# Mutating a minibinder against a DUF2442 protein

The starting design is a 79-residue minibinder that lays its second helix along a DUF2442 domain-containing protein from Acidithiobacillus caldus. All structures and binding changes here are computed predictions, not laboratory observations.

Target: MSLHIVQLEVVPTNDDQRLLRLVFSNGESGVVNLADELDGPVFGPLFQRGRFSEATLHPLFRTVTWPNGADLAPEFLLDLLRRQRGHAA

Starting binder: PSEETLINAAAGLVDEINETYAYFKANPVPSVIKESRNELKSIESKLQVLIEFGLENETFDALKADLESRIEILRKELQ

Predicted starting complex, target first:
Amino acid sequence: MSLHIVQLEVVPTNDDQRLLRLVFSNGESGVVNLADELDGPVFGPLFQRGRFSEATLHPLFRTVTWPNGADLAPEFLLDLLRRQRGHAA
Amino acid sequence: PSEETLINAAAGLVDEINETYAYFKANPVPSVIKESRNELKSIESKLQVLIEFGLENETFDALKADLESRIEILRKELQ
Repeated sequence: MSLHIVQLEVVPTNDDQRLLRLVFSNGESGVVNLADELDGPVFGPLFQRGRFSEATLHPLFRTVTWPNGADLAPEFLLDLLRRQRGHAA
Repeated sequence: PSEETLINAAAGLVDEINETYAYFKANPVPSVIKESRNELKSIESKLQVLIEFGLENETFDALKADLESRIEILRKELQ
């Protein structure tokens, strides 16, 4: 059974942070900061004009997706959560 | 999901990897390379989701084989 995201929330922020609260199918959960992880022509624009908050769970793929077609794998997000949790510890 | 939905989703993934590859080849700068790696990971994850539905269909099998070949090419070039 593939790893997937079961719950997604865009976390409001007062600064340049780009935060998602996630619950994964393996029971892990937490908040990831995407501000330093994404750049380029597809992902970079998500940090402008409220675009980041438009994130949703794709109904078939259960990935985090945006209206412009940007899409993030659950495996990437879980690895990011684990790395950032390790820094906070 | 219907057989048609799964086949269309697989065809969409072929379109996604073709677009990713073309843009990467035209613009091989660090930010695009990093973005292309993320897009590749996403395409791989989505293909696995489609495979797990267990569809037995010749069109789907052809799309899967084409997609797996294109994934390998892009993965090697992004190393």

At one end of the interface, binder K34 and E35 meet the target loop around D36 to V42. In the middle, binder S42, S45 and K46 face the acidic target residues D71 and E75. Further along, binder V49, L50 and F53 cover target L60 and F61, while binder E52 reaches target S2.

Each round mutates the best binder so far, called the incumbent.

## E35R/L50M

How would E35R/L50M change engagement with the target? It is predicted to weaken it greatly. In the incumbent, E35 hydrogen-bonds to the backbone of target V42 and F43, and L50 rests against target F61. The variant cannot be placed reliably, and this round cannot separate the two mutations.

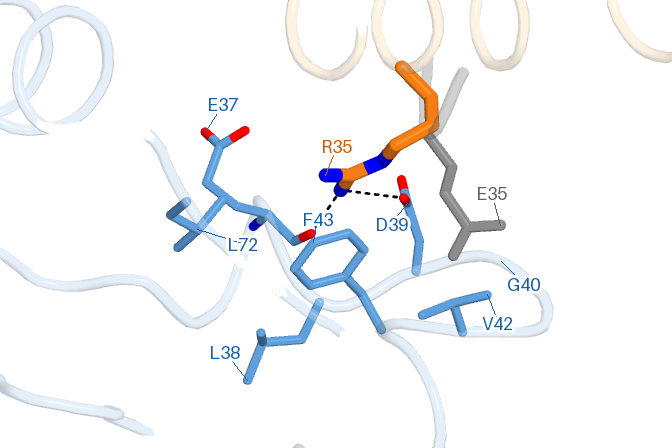
E35R beside target D39, V42 and F43, with the old side chain gray, the new one orange and target residues blue. Throughout, dashed lines are the polar contacts of just the one model drawn; the discussion ignores those that don't recur across predictions.

## E35I/V49W

Is E35I/V49W positive, negative or null for affinity? Null, by prediction, so the incumbent stays. I35 gives up the backbone hydrogen bonds, and binder S42 loses its packing against target D71. W49 keeps target F61, adds S2, H4 and R62, and hydrogen-bonds to the L60 backbone. Gains and losses may cancel.

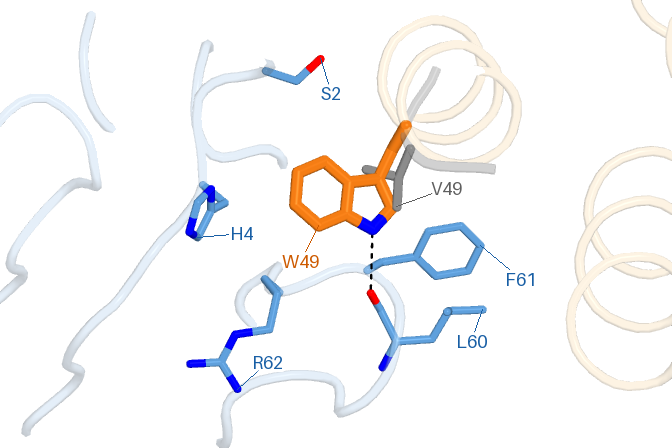
V49W with target S2, H4, L60, F61 and R62.

## K46Q

What's the binding verdict on K46Q? Unfavorable: much weaker predicted binding. K46 lies against target F61 and forms a salt bridge with target D71. No dependable pose emerges for neutral glutamine, which suggests that the charge pairing matters.

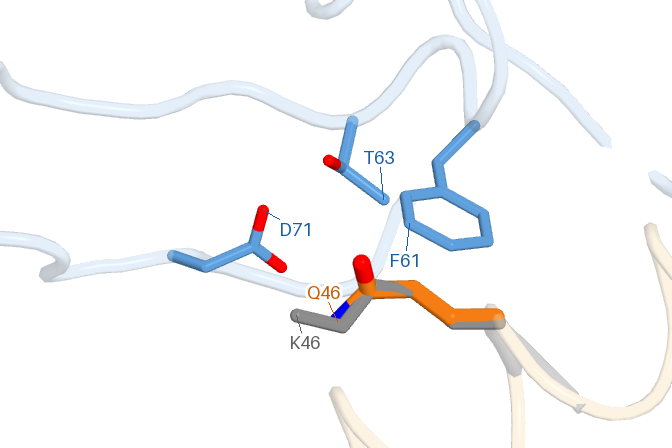
K46Q laid onto the incumbent's pose, near target F61, T63 and D71.

## P1S/F53Y

How would P1S/F53Y alter engagement? It leaves modelled engagement about the same and is not kept. S1 loses proline's steady contact with target L60, while Y53 keeps an aromatic ring against that leucine.

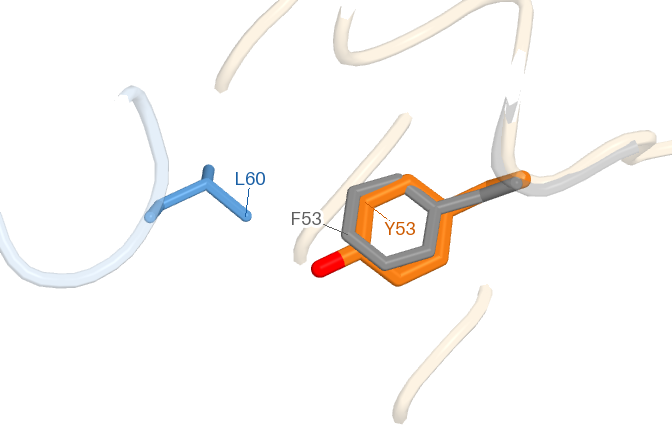
F53Y beside target L60.

## E35H

How does E35H rate for affinity? Negative, according to the prediction. Histidine finds no lasting contact where glutamate held target G40 through F43, and binder S42 no longer nestles against target D71. The ring may fit this loop poorly.

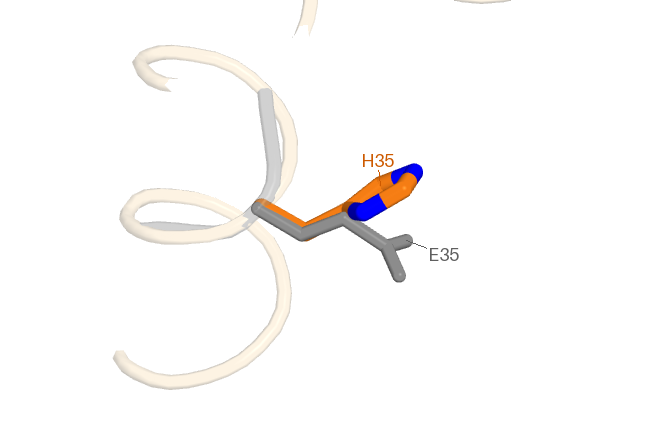
E35H with the old binder laid onto the new pose, and no target residue close enough to draw.

## S42M

What's the verdict on S42M? Unfavorable: computed binding is far weaker. Serine hydrogen-bonds to target D71, whereas methionine has no stable partner. The binder shifts, losing packing between its E35 and target P41 and between its K46 and target D71. There is probably too little room for a long side chain.

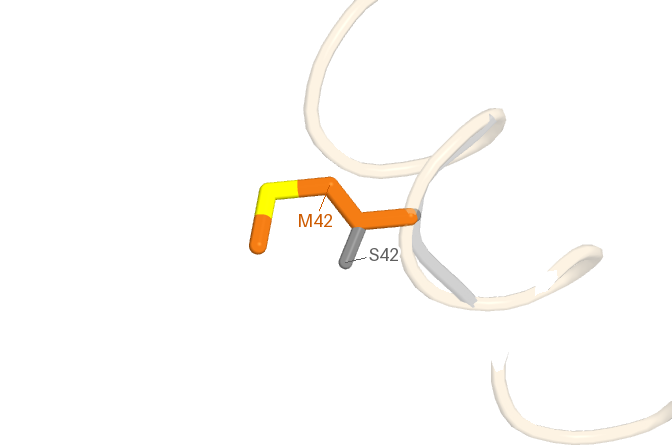
S42M with the old binder overlaid on the new pose, and no target residue near enough to show.

## F53W

What would F53W do to engagement? It is expected to weaken it sharply. F53 leans on target L60, but the tryptophan variant has no trustworthy placement. Since tyrosine is tolerated alongside P1S, the larger double ring may be the difficulty.

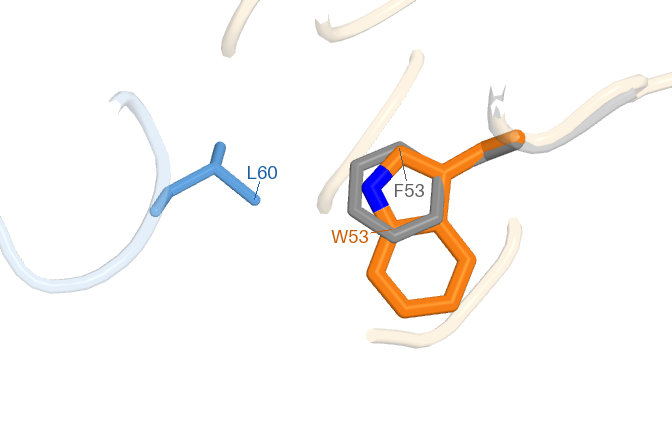
F53W laid onto the incumbent's pose, beside target L60.

## L50Q/F53D

Is L50Q/F53D positive, negative or null for affinity? Strongly negative, as modelled. L50 and F53 cover target F61 and L60, and with polar replacements the pose is uncertain. Losing hydrophobic cover is a plausible cause, though neither mutation can be singled out.

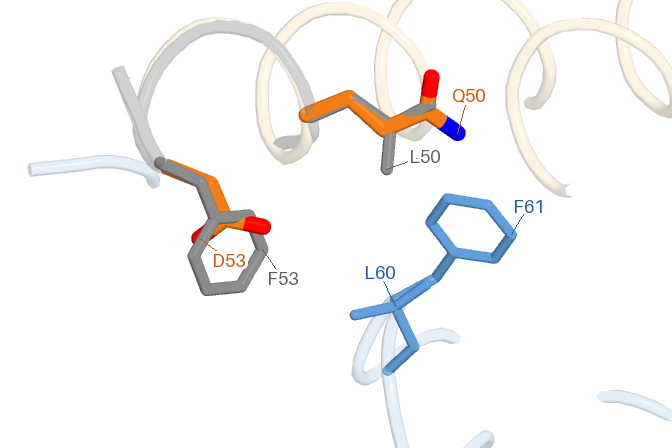
L50Q/F53D laid onto the incumbent's pose, with target L60 and F61.

## K34E

What's the binding verdict on K34E? Unfavorable, with a large predicted loss. K34 hydrogen-bonds to the backbone of target D36 and contacts target E37. The variant settles into no convincing pose, perhaps because this acidic loop repels glutamate.

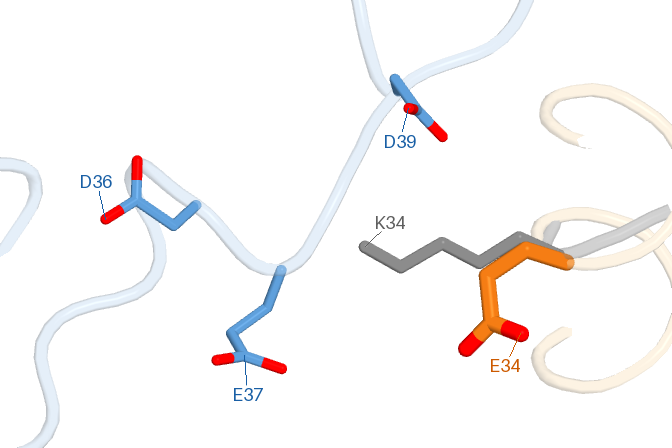
K34E laid onto the incumbent's pose, near target D36, E37 and D39.

## K41W

How would K41W change engagement? It strengthens predicted engagement, and the variant becomes the incumbent. Lysine only grazes target A73, whereas tryptophan lies across A73, E75 and F76. Its broad ring probably buries surface that lysine leaves open.

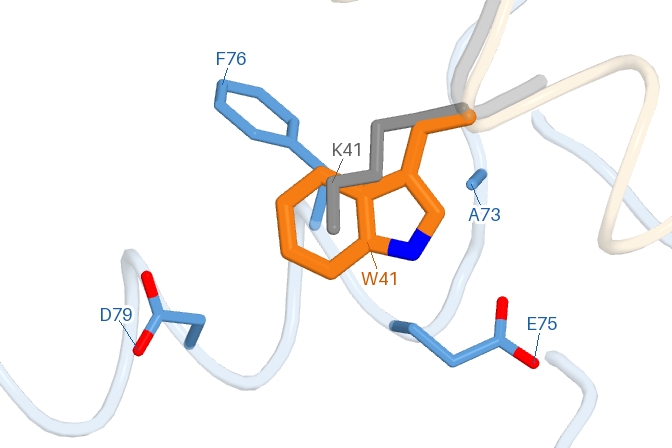
K41W with target A73, E75, F76 and D79.

## N38D

How does N38D rate for affinity? Heavily negative, by prediction. N38 makes only faint contact with target D71, L72 and F76, and the aspartate variant cannot be positioned with confidence. A negative charge is likely costly among these hydrophobic and acidic neighbors.

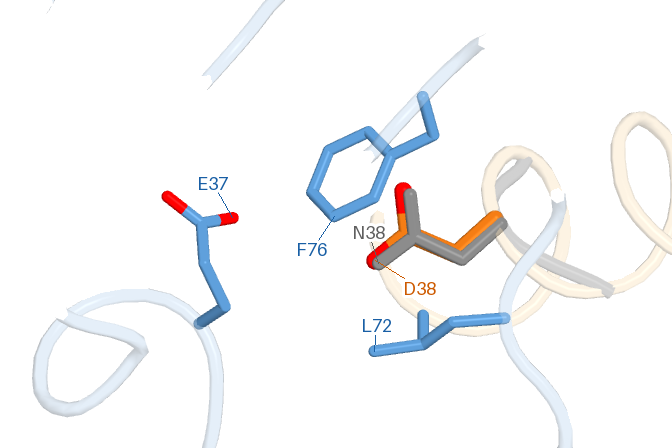
N38D laid onto the incumbent's pose, near target E37, L72 and F76.

## N38L

What's the verdict on N38L? Favorable: much stronger predicted binding, so it joins K41W in the incumbent. Where asparagine skims the surface, leucine settles against target F43, L72 and F76, apparently suiting this hydrophobic patch. Binder W41 also reaches target D79, although binder V32 leaves target P41 and binder K34 loses a salt bridge with target E37.

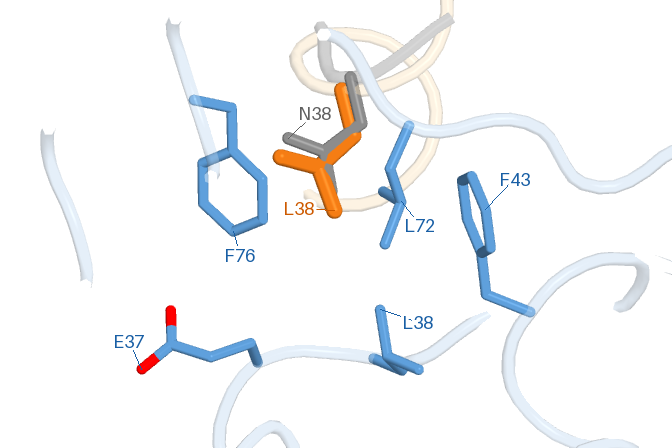
N38L among target E37, L38, F43, L72 and F76.

## E52Y

How would E52Y affect engagement? It leaves computed engagement essentially unchanged, and the incumbent stands. E52 touches target M1 and hydrogen-bonds to the side chain and backbone of target S2. Tyrosine retains only the M1 contact, so those bonds seem dispensable.

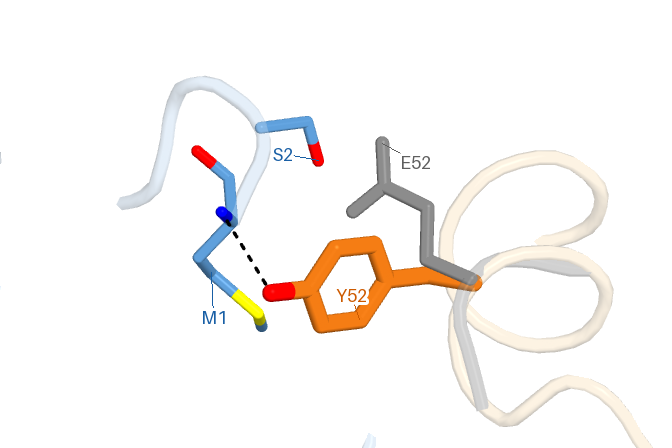
E52Y beside target M1 and S2.

## E35R

Is E35R alone positive, negative or null for affinity? Strongly negative, as predicted. Arginine keeps target F43 and gains a salt bridge with target D39, but forfeits the backbone hydrogen bonds. Binder K34 loses packing against target E37 and D39, and binder L38 against target F43, while binder L50 gains target L60. The long side chain may unsettle its neighbors.

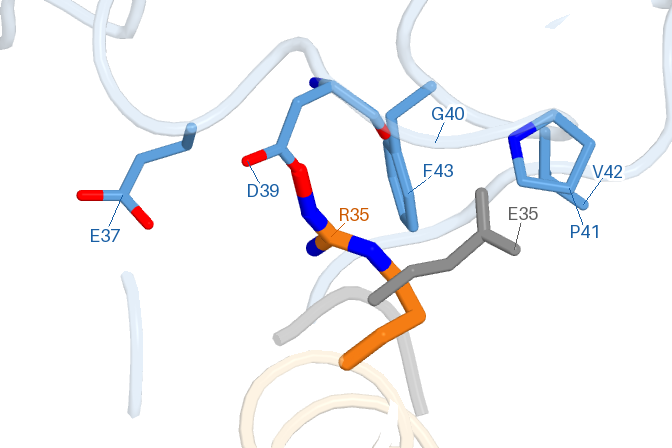
E35R with target E37 and D39 through F43.

## E35A

What's the binding verdict on E35A? Indifferent: no real predicted change, so E35 stays. Alanine touches only target F43 and makes none of glutamate's hydrogen bonds. This suggests that histidine and arginine suffer more from bulk or chemistry than from losing those bonds.

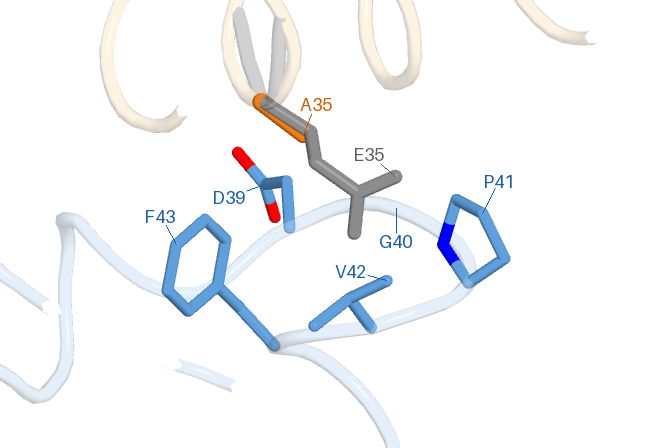
E35A with target D39 through F43.

## Y23L/E39R

How would Y23L/E39R change engagement? It strengthens modelled engagement, and both mutations enter the incumbent. On the first helix, Y23 rests on target P41, which L23 merely brushes. On the second, R39 contacts target V42 as well as the F43 that E39 touches.

Binder S42 gains target L72 and A73, while binder L38 loses target L72 and binder W41 loses target D79. Binder E16 also comes close to the like-charged target D71. These mixed changes do not clearly explain the gain, and neither mutation earns sole credit.

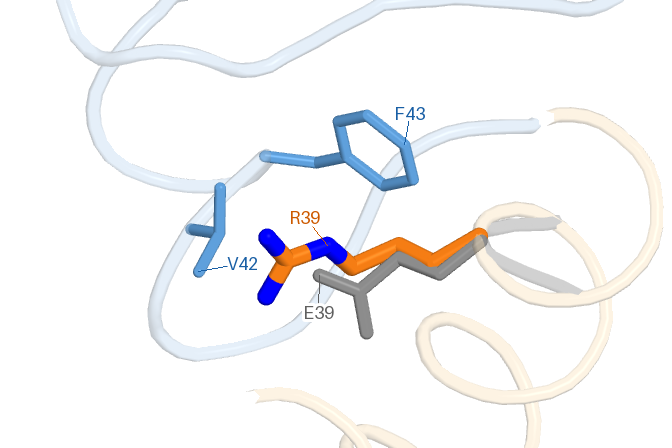
E39R beside target V42 and F43.

## E52D

How does E52D rate for affinity? Null, by prediction, so it is not carried forward. The shorter aspartate keeps a hydrogen bond to target S2 but loses the backbone bond and the packing against target M1 and S2. Binder S42 also loses target L72. Position 52 again appears tolerant.

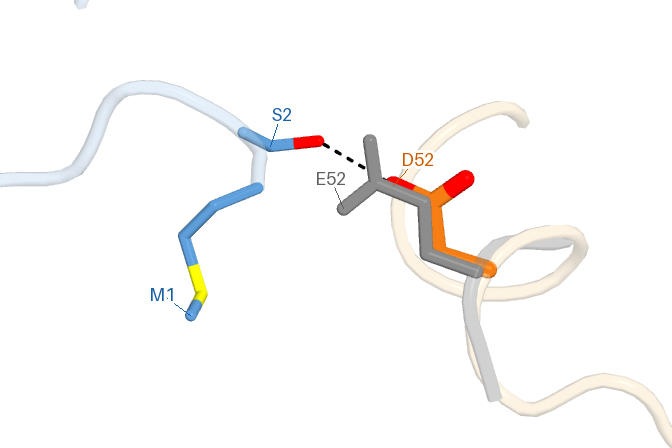
E52D beside target M1 and S2.

## The final design

Which design ranks highest? The one carrying Y23L/N38L/E39R/K41W, which is predicted to bind far better than the start and has a confidently modelled interface.

Final binder: PSEETLINAAAGLVDEINETYALFKANPVPSVIKESRLRLWSIESKLQVLIEFGLENETFDALKADLESRIEILRKELQ

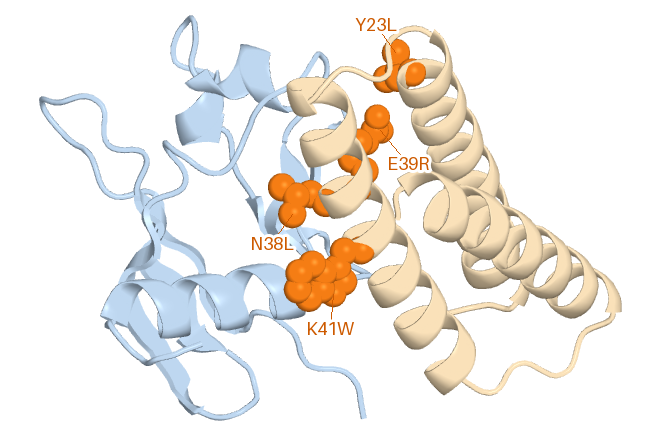
The final complex, with the target pale blue, the binder pale orange and the side chains of Y23L/N38L/E39R/K41W as orange spheres.

## What does this target want from a binder?

The predictions favor a helix that combines hydrophobic cover with well-placed polar groups. The clearest gains come from leucine at binder position 38 and tryptophan at 41, both against the patch around target F76. Binder L23 and R39 help as a pair. The predictions also favor keeping lysine at 34 by the acidic loop, and a small serine at 42 and lysine at 46 by target D71. Binder L50 and F53 supply hydrophobic contact with target F61 and L60.

Binder position 52 accepts glutamate, aspartate or tyrosine, and 35 accepts glutamate or alanine, so a visible hydrogen bond is not always a needed one. The predictions disfavor acids at 34 or 38, histidine or arginine at 35, methionine at 42, glutamine at 46, tryptophan at 53, and polar replacements at 50 and 53 together.